Scientist: The target is putative protein p31 from Acyrthosiphon pisum secondary endosymbiont phage 1, or possibly one domain of it: MEIKVIENIEQFYRFFTDKAKVGYAMENNGEYQLKNNQLYVGVYEGLMLVGFFSIEFIRNKLIEVHPVFEPGFRGQYALAATKRFSNWLINNIHFSTVITYVPEKTPWGKVICQLMKMRKVGVIDNALTAGHHQINMTLYQVTKEELVNGWKQRR

The starting design is a 74-residue minibinder: PSEEAIESARNRLKNLKDSYLRKLKKHPGSKKLKREYKKILSELVQLLRNAMGDNEEVEKIIKEYEKKFKKLLQ

Computed backbone of the complex, before any changes:
């Protein structure tokens, strides 16, 4: 497993042409598009991109992060990747706090947030629209200081 | 930031420039293409400054590509 910024735009676009891989992270009526104001950090098995983390600056030091993984890589693999990614964040990105949203009934996302010791901030009602259904999302946060302390303990 | 992260920032700017040049060959003189890539460059520069702007080498890379890219977008 290797964690690095995605540099090969063609490989990245191929990953996003498969709606089964990314559809759970997007509203059904939207077309997924790469945003030039986001940093994308890839998770690689050899030369194969199997997942990524998106990073968006909401404020100067407040970042929003979202993991996206192939279906077979969403369990223990995604957790291990998230731990390696948190170390990468600490060492490479200027930030104070990370936030993320987990859609209701997305058990692997919630479990990862809990195991990363992220704090539940609250539930945002009707935050995601999927067809005729509205889905609540749970907001989690963790500070850089909390990540650094957790990383040192989890060697 | 690591040397690898700094080089990735450089490559992202390089890849944007190369993408512009490829599309420019298909649509010579396109004002729409110039406007799009001016916006994209500005957004990428702001992202890199937010993420790594305290690093002198990253700032030098940003300024190098802003100069080269502004020439191409004129």
């Amino acid at each position: 497993m290797e964690i690095k910024v995605i540099e090969n735009i063609e490989q990245f676009y191929r990953f996003f042409t498969d709606k089964a891989k990314v559809g759970y992270a997007m509203e059904n009526n939207g077309e997924y598009q790469l945003k030039n104001n986001q940093l994308y950090v890839g998770v690689y098995e050899g030369l194969m991109l199997v997942g990524f983390f998106s990073i968006e600056f909401i404020r100067n030091k407040l970042i929003e992060v979202h993991p996206v993984f192939e279906p077979g890589f969403r369990g223990q693999y995604a957790l291990a990747a998230t731990k390696r990614f948190s170390n990468w964040l600490i060492n490479n990105i200027h930030f104070s706090t990370v936030i993320t949203y987990v859609p209701e009934k997305t058990p692997w996302g919630k479990v990862i947030c809990q195991l990363m010791k992220m704090r539940k901030v609250g539930v945002i009602d009707n935050a995601l629209t999927a067809g005729h259904h509205q889905i609540n999302m749970t907001l989690y946060q963790v500070t850089k200081e909390e990540l650094v302390n957790g990383w040192k303990q989890r060697r | 930031p690591s040397e690898e992260a700094i080089e990735s920032a450089r490559n992202r700017l390089k890849n944007l420039k190369d993408s512009y040049l490829r599309k420019l060959k298909k649509h010579p003189g396109s004002k729409k293409l110039k406007r799009e890539y001016k916006k994209i460059l500005s957004e990428l520069v702001q992202l890199l400054r937010n993420a790594m702007g305290d690093n002198e080498e990253v700032e030098k890379i940003i300024k190098e590509y802003e100069k080269k890219f502004k020439k191409l977008l004129q």

How does it sit?

Colleague: All structures and outcomes here are computed, not measured. On binder helix 1, S8, N11 and N15 hydrogen-bond to target E7, and R12 to the backbone of target Q38. Binder S2 and A5 meet target N92. On helix 2, I40 and E43 rest against target N36, while L47, N50 and A51 gather around target F57.

Scientist: Does A5S+L73F improve recognition of the target?

Colleague: No, predicted recognition worsens greatly, and no reliable pose emerges. Serine puts a hydroxyl where alanine leans on target N92, while L73, on helix 3, has no steady contact to lose. Either substitution could be responsible.

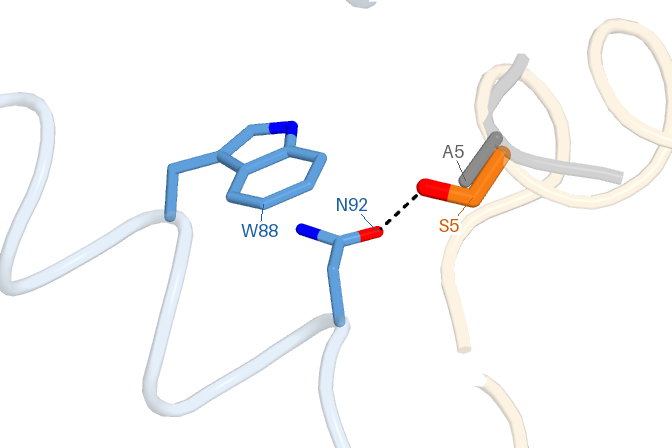
A5S near target W88 and N92, with the old side chain gray, the new one orange and target residues blue. These views use one predicted model apiece and draw its polar contacts as dashes; only those that persist from model to model count as bonds in the text.

Scientist: Is N11F+I40Q expected to increase affinity?

Colleague: No; a large decrease is expected, with the binder's placement uncertain. Phenylalanine cannot reproduce asparagine's hydrogen bond to target E7, and glutamine makes the contact with target N36 polar. Both may matter.

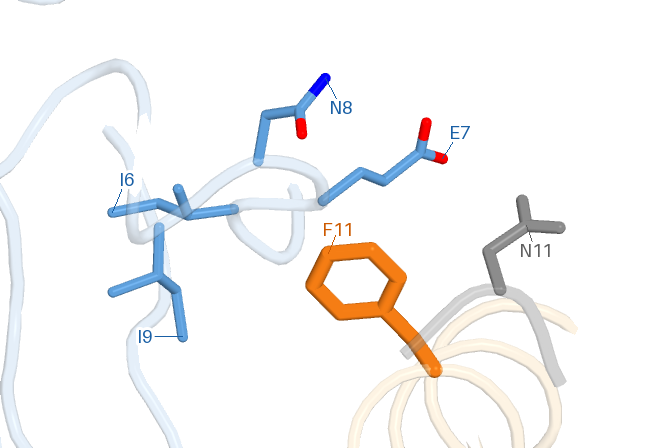
N11F beside target I6, E7, N8 and I9.

Scientist: Could S8N cost the binder some grip?

Colleague: Yes, the modelled grip loosens sharply, leaving no dependable pose. Binder S8 nestles against target V5 and hydrogen-bonds to target E7. Asparagine is also polar but larger, so fit is the likely problem.

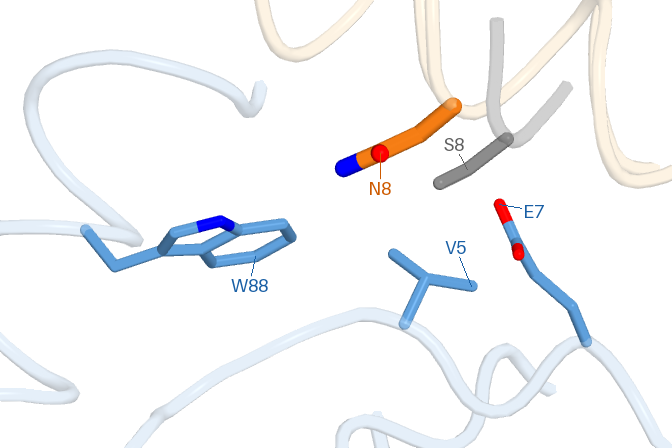
S8N with target V5, E7 and W88.

Scientist: What happens to binding with E43Q?

Colleague: It is predicted to deteriorate. Glutamate lies against target N36, and its neutral counterpart leaves the pose unresolved. Charge may matter, but that contact does not explain why.

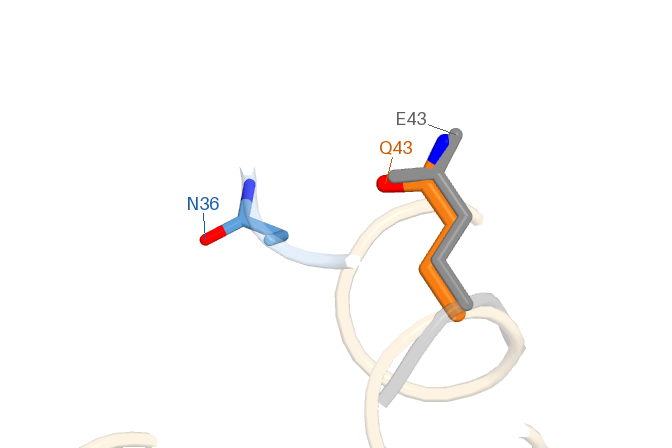
E43Q next to target N36.

Scientist: Does E43L+L47A weaken the interaction?

Colleague: Yes, the predicted interaction weakens greatly and the pose is doubtful. Binder L47 touches target N37, Q38, L39 and F57, so alanine may leave a gap, though the loss of glutamate beside target N36 could also contribute.

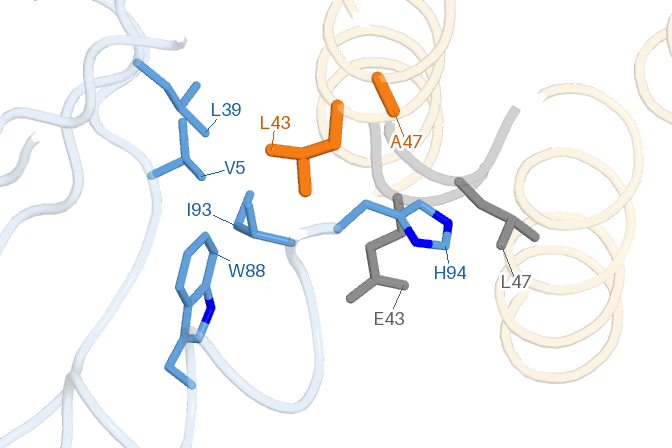
E43L+L47A, the old binder overlaid on the new pose, with target V5, L39, W88, I93 and H94.

Scientist: Does A5V+N50K confer improved recognition?

Colleague: Yes, predicted recognition improves, and this becomes the working design. Valine keeps the contact with target N92 and also reaches W88, whose ring suits a nonpolar neighbour. Lysine lies against target F57 as asparagine does, but offers a longer hydrocarbon stem. This variant cannot apportion the credit.

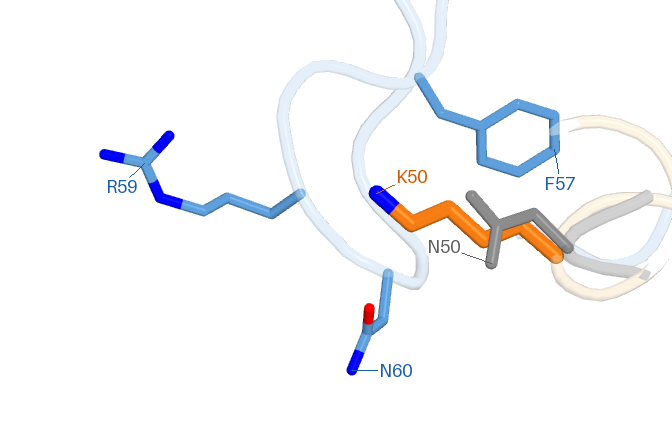
N50K near target F57, R59 and N60.

Scientist: Is L47V expected to raise affinity?

Colleague: Yes, an increase is expected, and the working design takes it. Valine retains leucine's contacts with target N37, Q38, L39 and F57. Elsewhere, binder R12, E43 and A51 gain packing against target E7, N37 and I93 respectively. Perhaps the shorter side chain lets the helices settle closer.

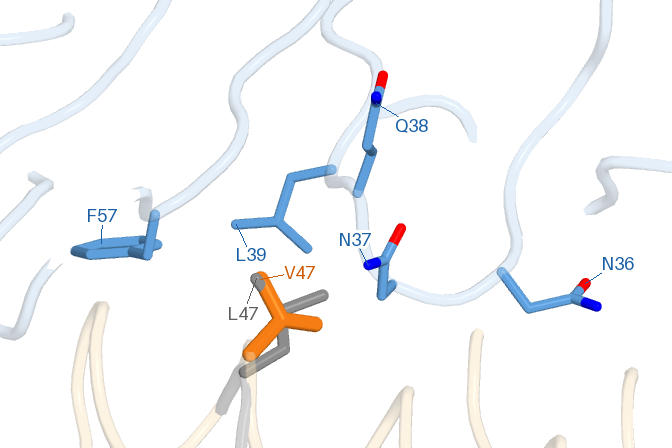
L47V among target N36, N37, Q38, L39 and F57.

Scientist: Could E43T+V47E cost some grip?

Colleague: Yes, the computed grip loosens severely, with no convincing pose. Glutamate brings charge to valine's place beside the hydrophobic target L39 and F57, which is probably costly. Threonine may also disturb the contact with target N37.

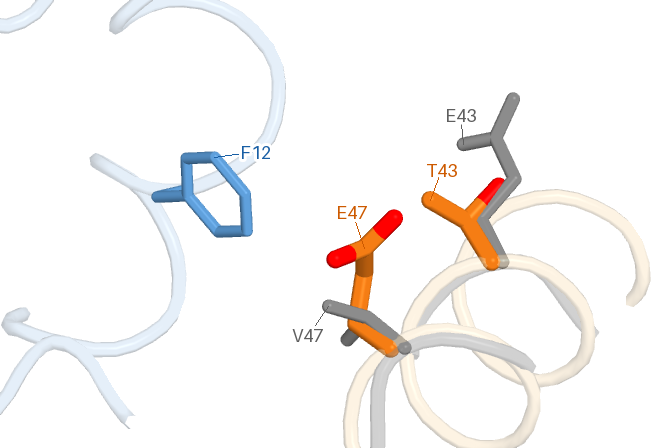
E43T+V47E, the old binder overlaid on the new pose, with target F12.

Scientist: What happens when the binder carries S8K+M52R?

Colleague: Predicted binding deteriorates badly, and the binder cannot be placed reliably. Lysine may be too long for serine's niche by target V5 and E7. M52, on helix 2, only grazes target N92, but arginine's share is unknown.

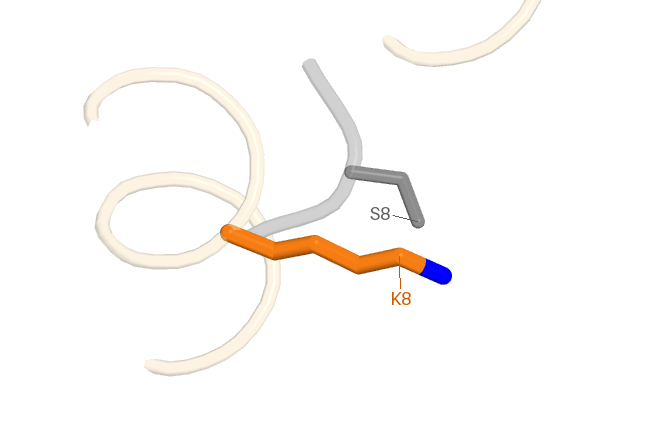
S8K, the old binder overlaid on the new pose, with no target residue close enough to draw.

Scientist: Does P1V+K50N weaken the interaction?

Colleague: Yes, a large weakening is predicted, without a trustworthy pose. The binder's terminal P1 just brushes target N91 and N92, while K50N restores the starting residue against target F57. Those contacts hardly explain so large a loss.

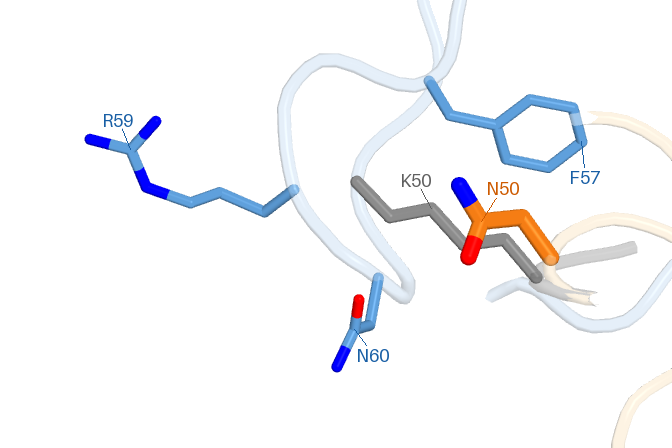
K50N in the P1V+K50N variant, with target F57, R59 and N60.

Scientist: Does K50N alone improve recognition?

Colleague: No, predicted recognition worsens, though less severely. Asparagine still touches target F57, and binder S2 gains a hydrogen bond to target N92. But binder S8 loses its hydrogen bond to target E7, and binder S19 and R22 lose their hydrogen bond and salt bridge to target E10. Lysine seems to help seat the whole binder.

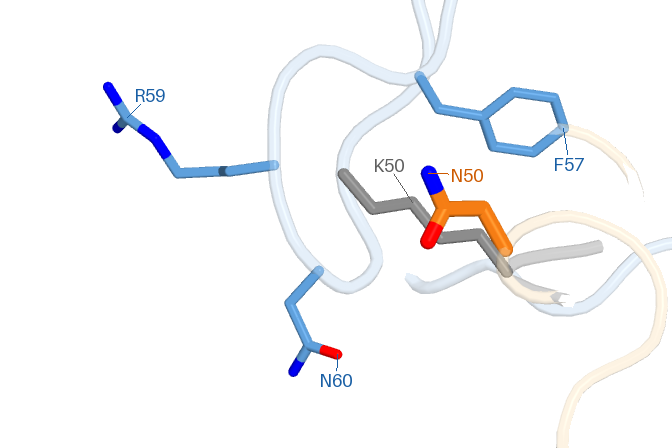
K50N alone, with target F57, R59 and N60.

Scientist: Is K17L+K50N expected to increase affinity?

Colleague: No; a steep decrease is expected, and the pose is uncertain. Giving up lysine at target F57 presumably contributes. K17, on helix 1, has no stable target partner, so contacts leave the further loss unexplained.

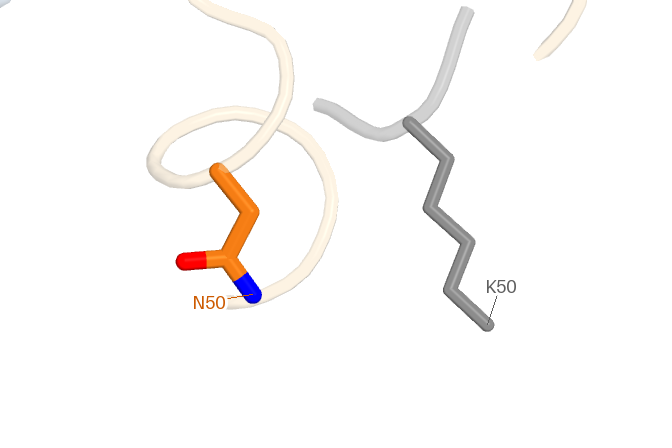
K50N, the old binder overlaid on the new pose, with no target residue near enough to show.

Scientist: Could V5H+S8A cost the binder some grip?

Colleague: Yes, the predicted grip is far looser, with no settled pose. Alanine lacks the hydroxyl that serine offers target E7, and histidine may be too bulky or polar for valine's place against target W88 and N92.

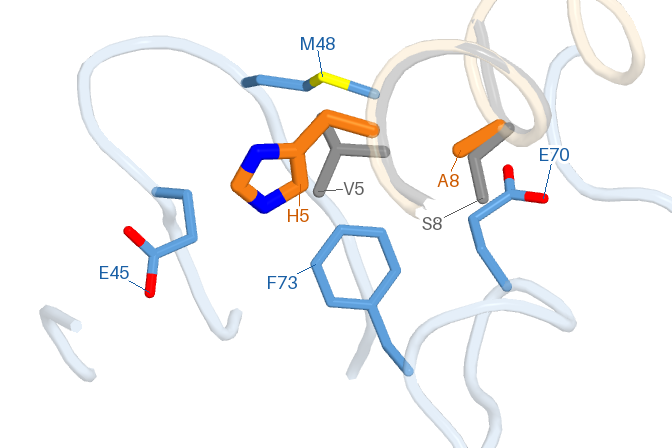
V5H+S8A, the old binder overlaid on the new pose, with target E45, M48, E70 and F73.

Scientist: What happens to binding with M52F+Q74S?

Colleague: Predicted binding improves slightly, and both enter the working design. Where methionine skims target N92, phenylalanine rests on target I93, although binder A51 loses its contact there. Position 74, at the binder's tail, makes no lasting contact either way. The hydrophobic pairing is a plausible cause, but it is not isolated.

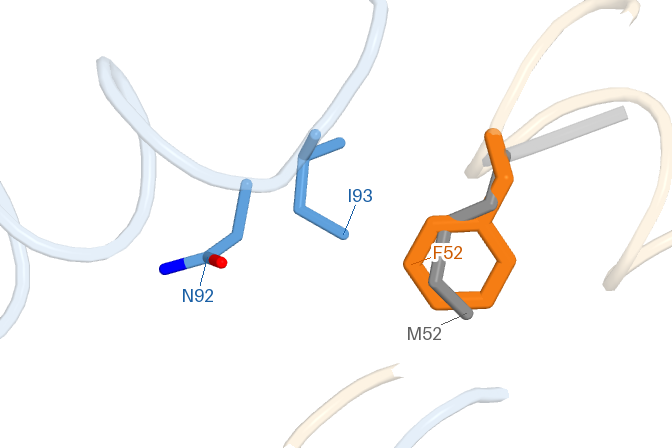
M52F beside target N92 and I93.

Scientist: Does P1Y+N15H weaken the interaction?

Colleague: Yes, the computed interaction weakens greatly, despite new contacts. Tyrosine lies against target N91 and N92. Histidine touches target E7 and N8, trading asparagine's hydrogen bond to the E7 backbone for one to N8, and binder K23 gains a salt bridge with target E10. However, binder S2 loses its backbone hydrogen bond to target N92, and binder V5 leaves target W88. The lost contacts may matter more than those gained.

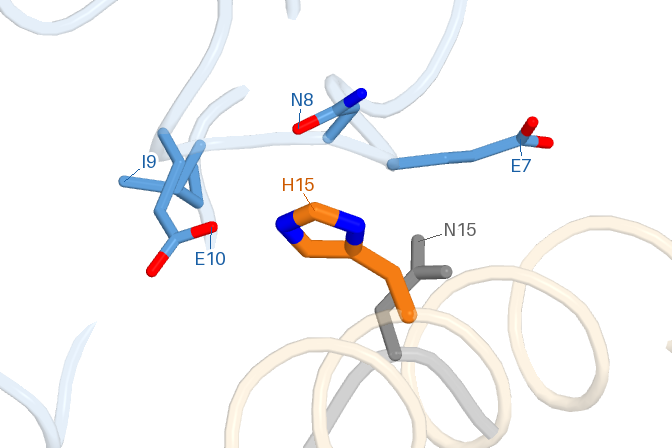
N15H alongside target E7, N8, I9 and E10.

Scientist: Does V5L+I40K confer better recognition?

Colleague: No, modelled recognition is far worse. Leucine still meets target W88 and N92, and lysine still meets target N36. Yet binder S8 slips off target V5, and binder R12 off target I9. The longer side chains may shift helix 1, though neither can be singled out.

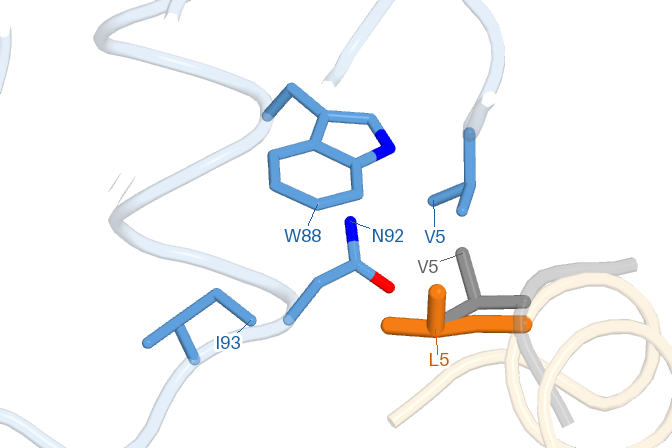
Binder V5L with target V5, W88, N92 and I93.

Scientist: Is S2L+I40L expected to increase affinity?

Colleague: No; a large decrease is expected. Position 2, in the binder's opening loop, loses its backbone hydrogen bond to target N92, while L40 stays against target N36. Binder V5 parts from target W88, and binder R12 stops packing against target E7 and I9. New contacts from binder F52 to target L39 and binder D54 to target H94 apparently do not compensate.

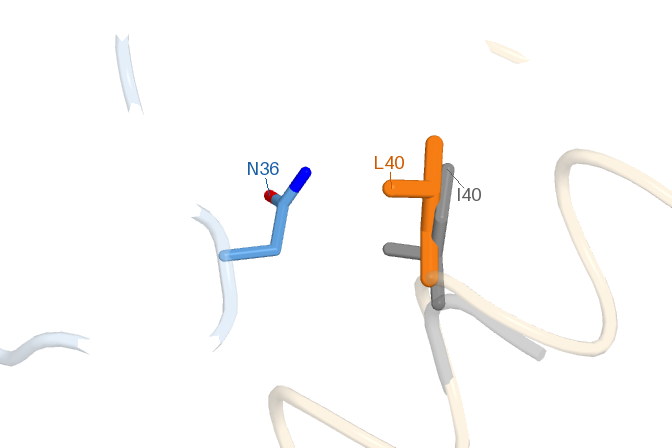
I40L next to target N36.

Scientist: Which design comes out best overall?

Colleague: The one carrying A5V+L47V+N50K+M52F+Q74S. It is predicted to be far better than the start, with moderate confidence in its interface. Its sequence is: PSEEVIESARNRLKNLKDSYLRKLKKHPGSKKLKREYKKILSELVQVLRKAFGDNEEVEKIIKEYEKKFKKLLS

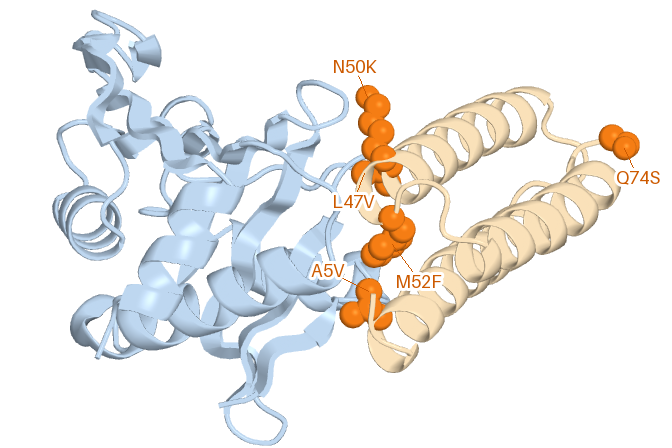
The final complex, target pale blue and binder pale orange, with side chains that differ from the start as orange spheres.

Scientist: So what does this target want from a binder?

Colleague: The predictions favor a polar face on helix 1: a small hydrogen-bonding S8, with N11 and N15, at target E7; R12 reaching the target Q38 backbone; and S19 and R22 at target E10. Nearby, they favor binder S2 holding target N92 and a compact valine at position 5 against target W88.

On helix 2, they favor valine at 47 against target L39 and F57, lysine at 50 along F57, and glutamate at 43 by target N37. Binder A51 pairs its backbone with that of target H94, I40 stays against target N36, and an aromatic residue at 52 may add a little at target I93.

They disfavor enlarging binder S8, neutralizing E43 and returning K50 to asparagine. Alanine or charge at 47, bulk at 5, and replacing S2, N11, N15 or I40 also look risky, though that evidence comes only from paired substitutions.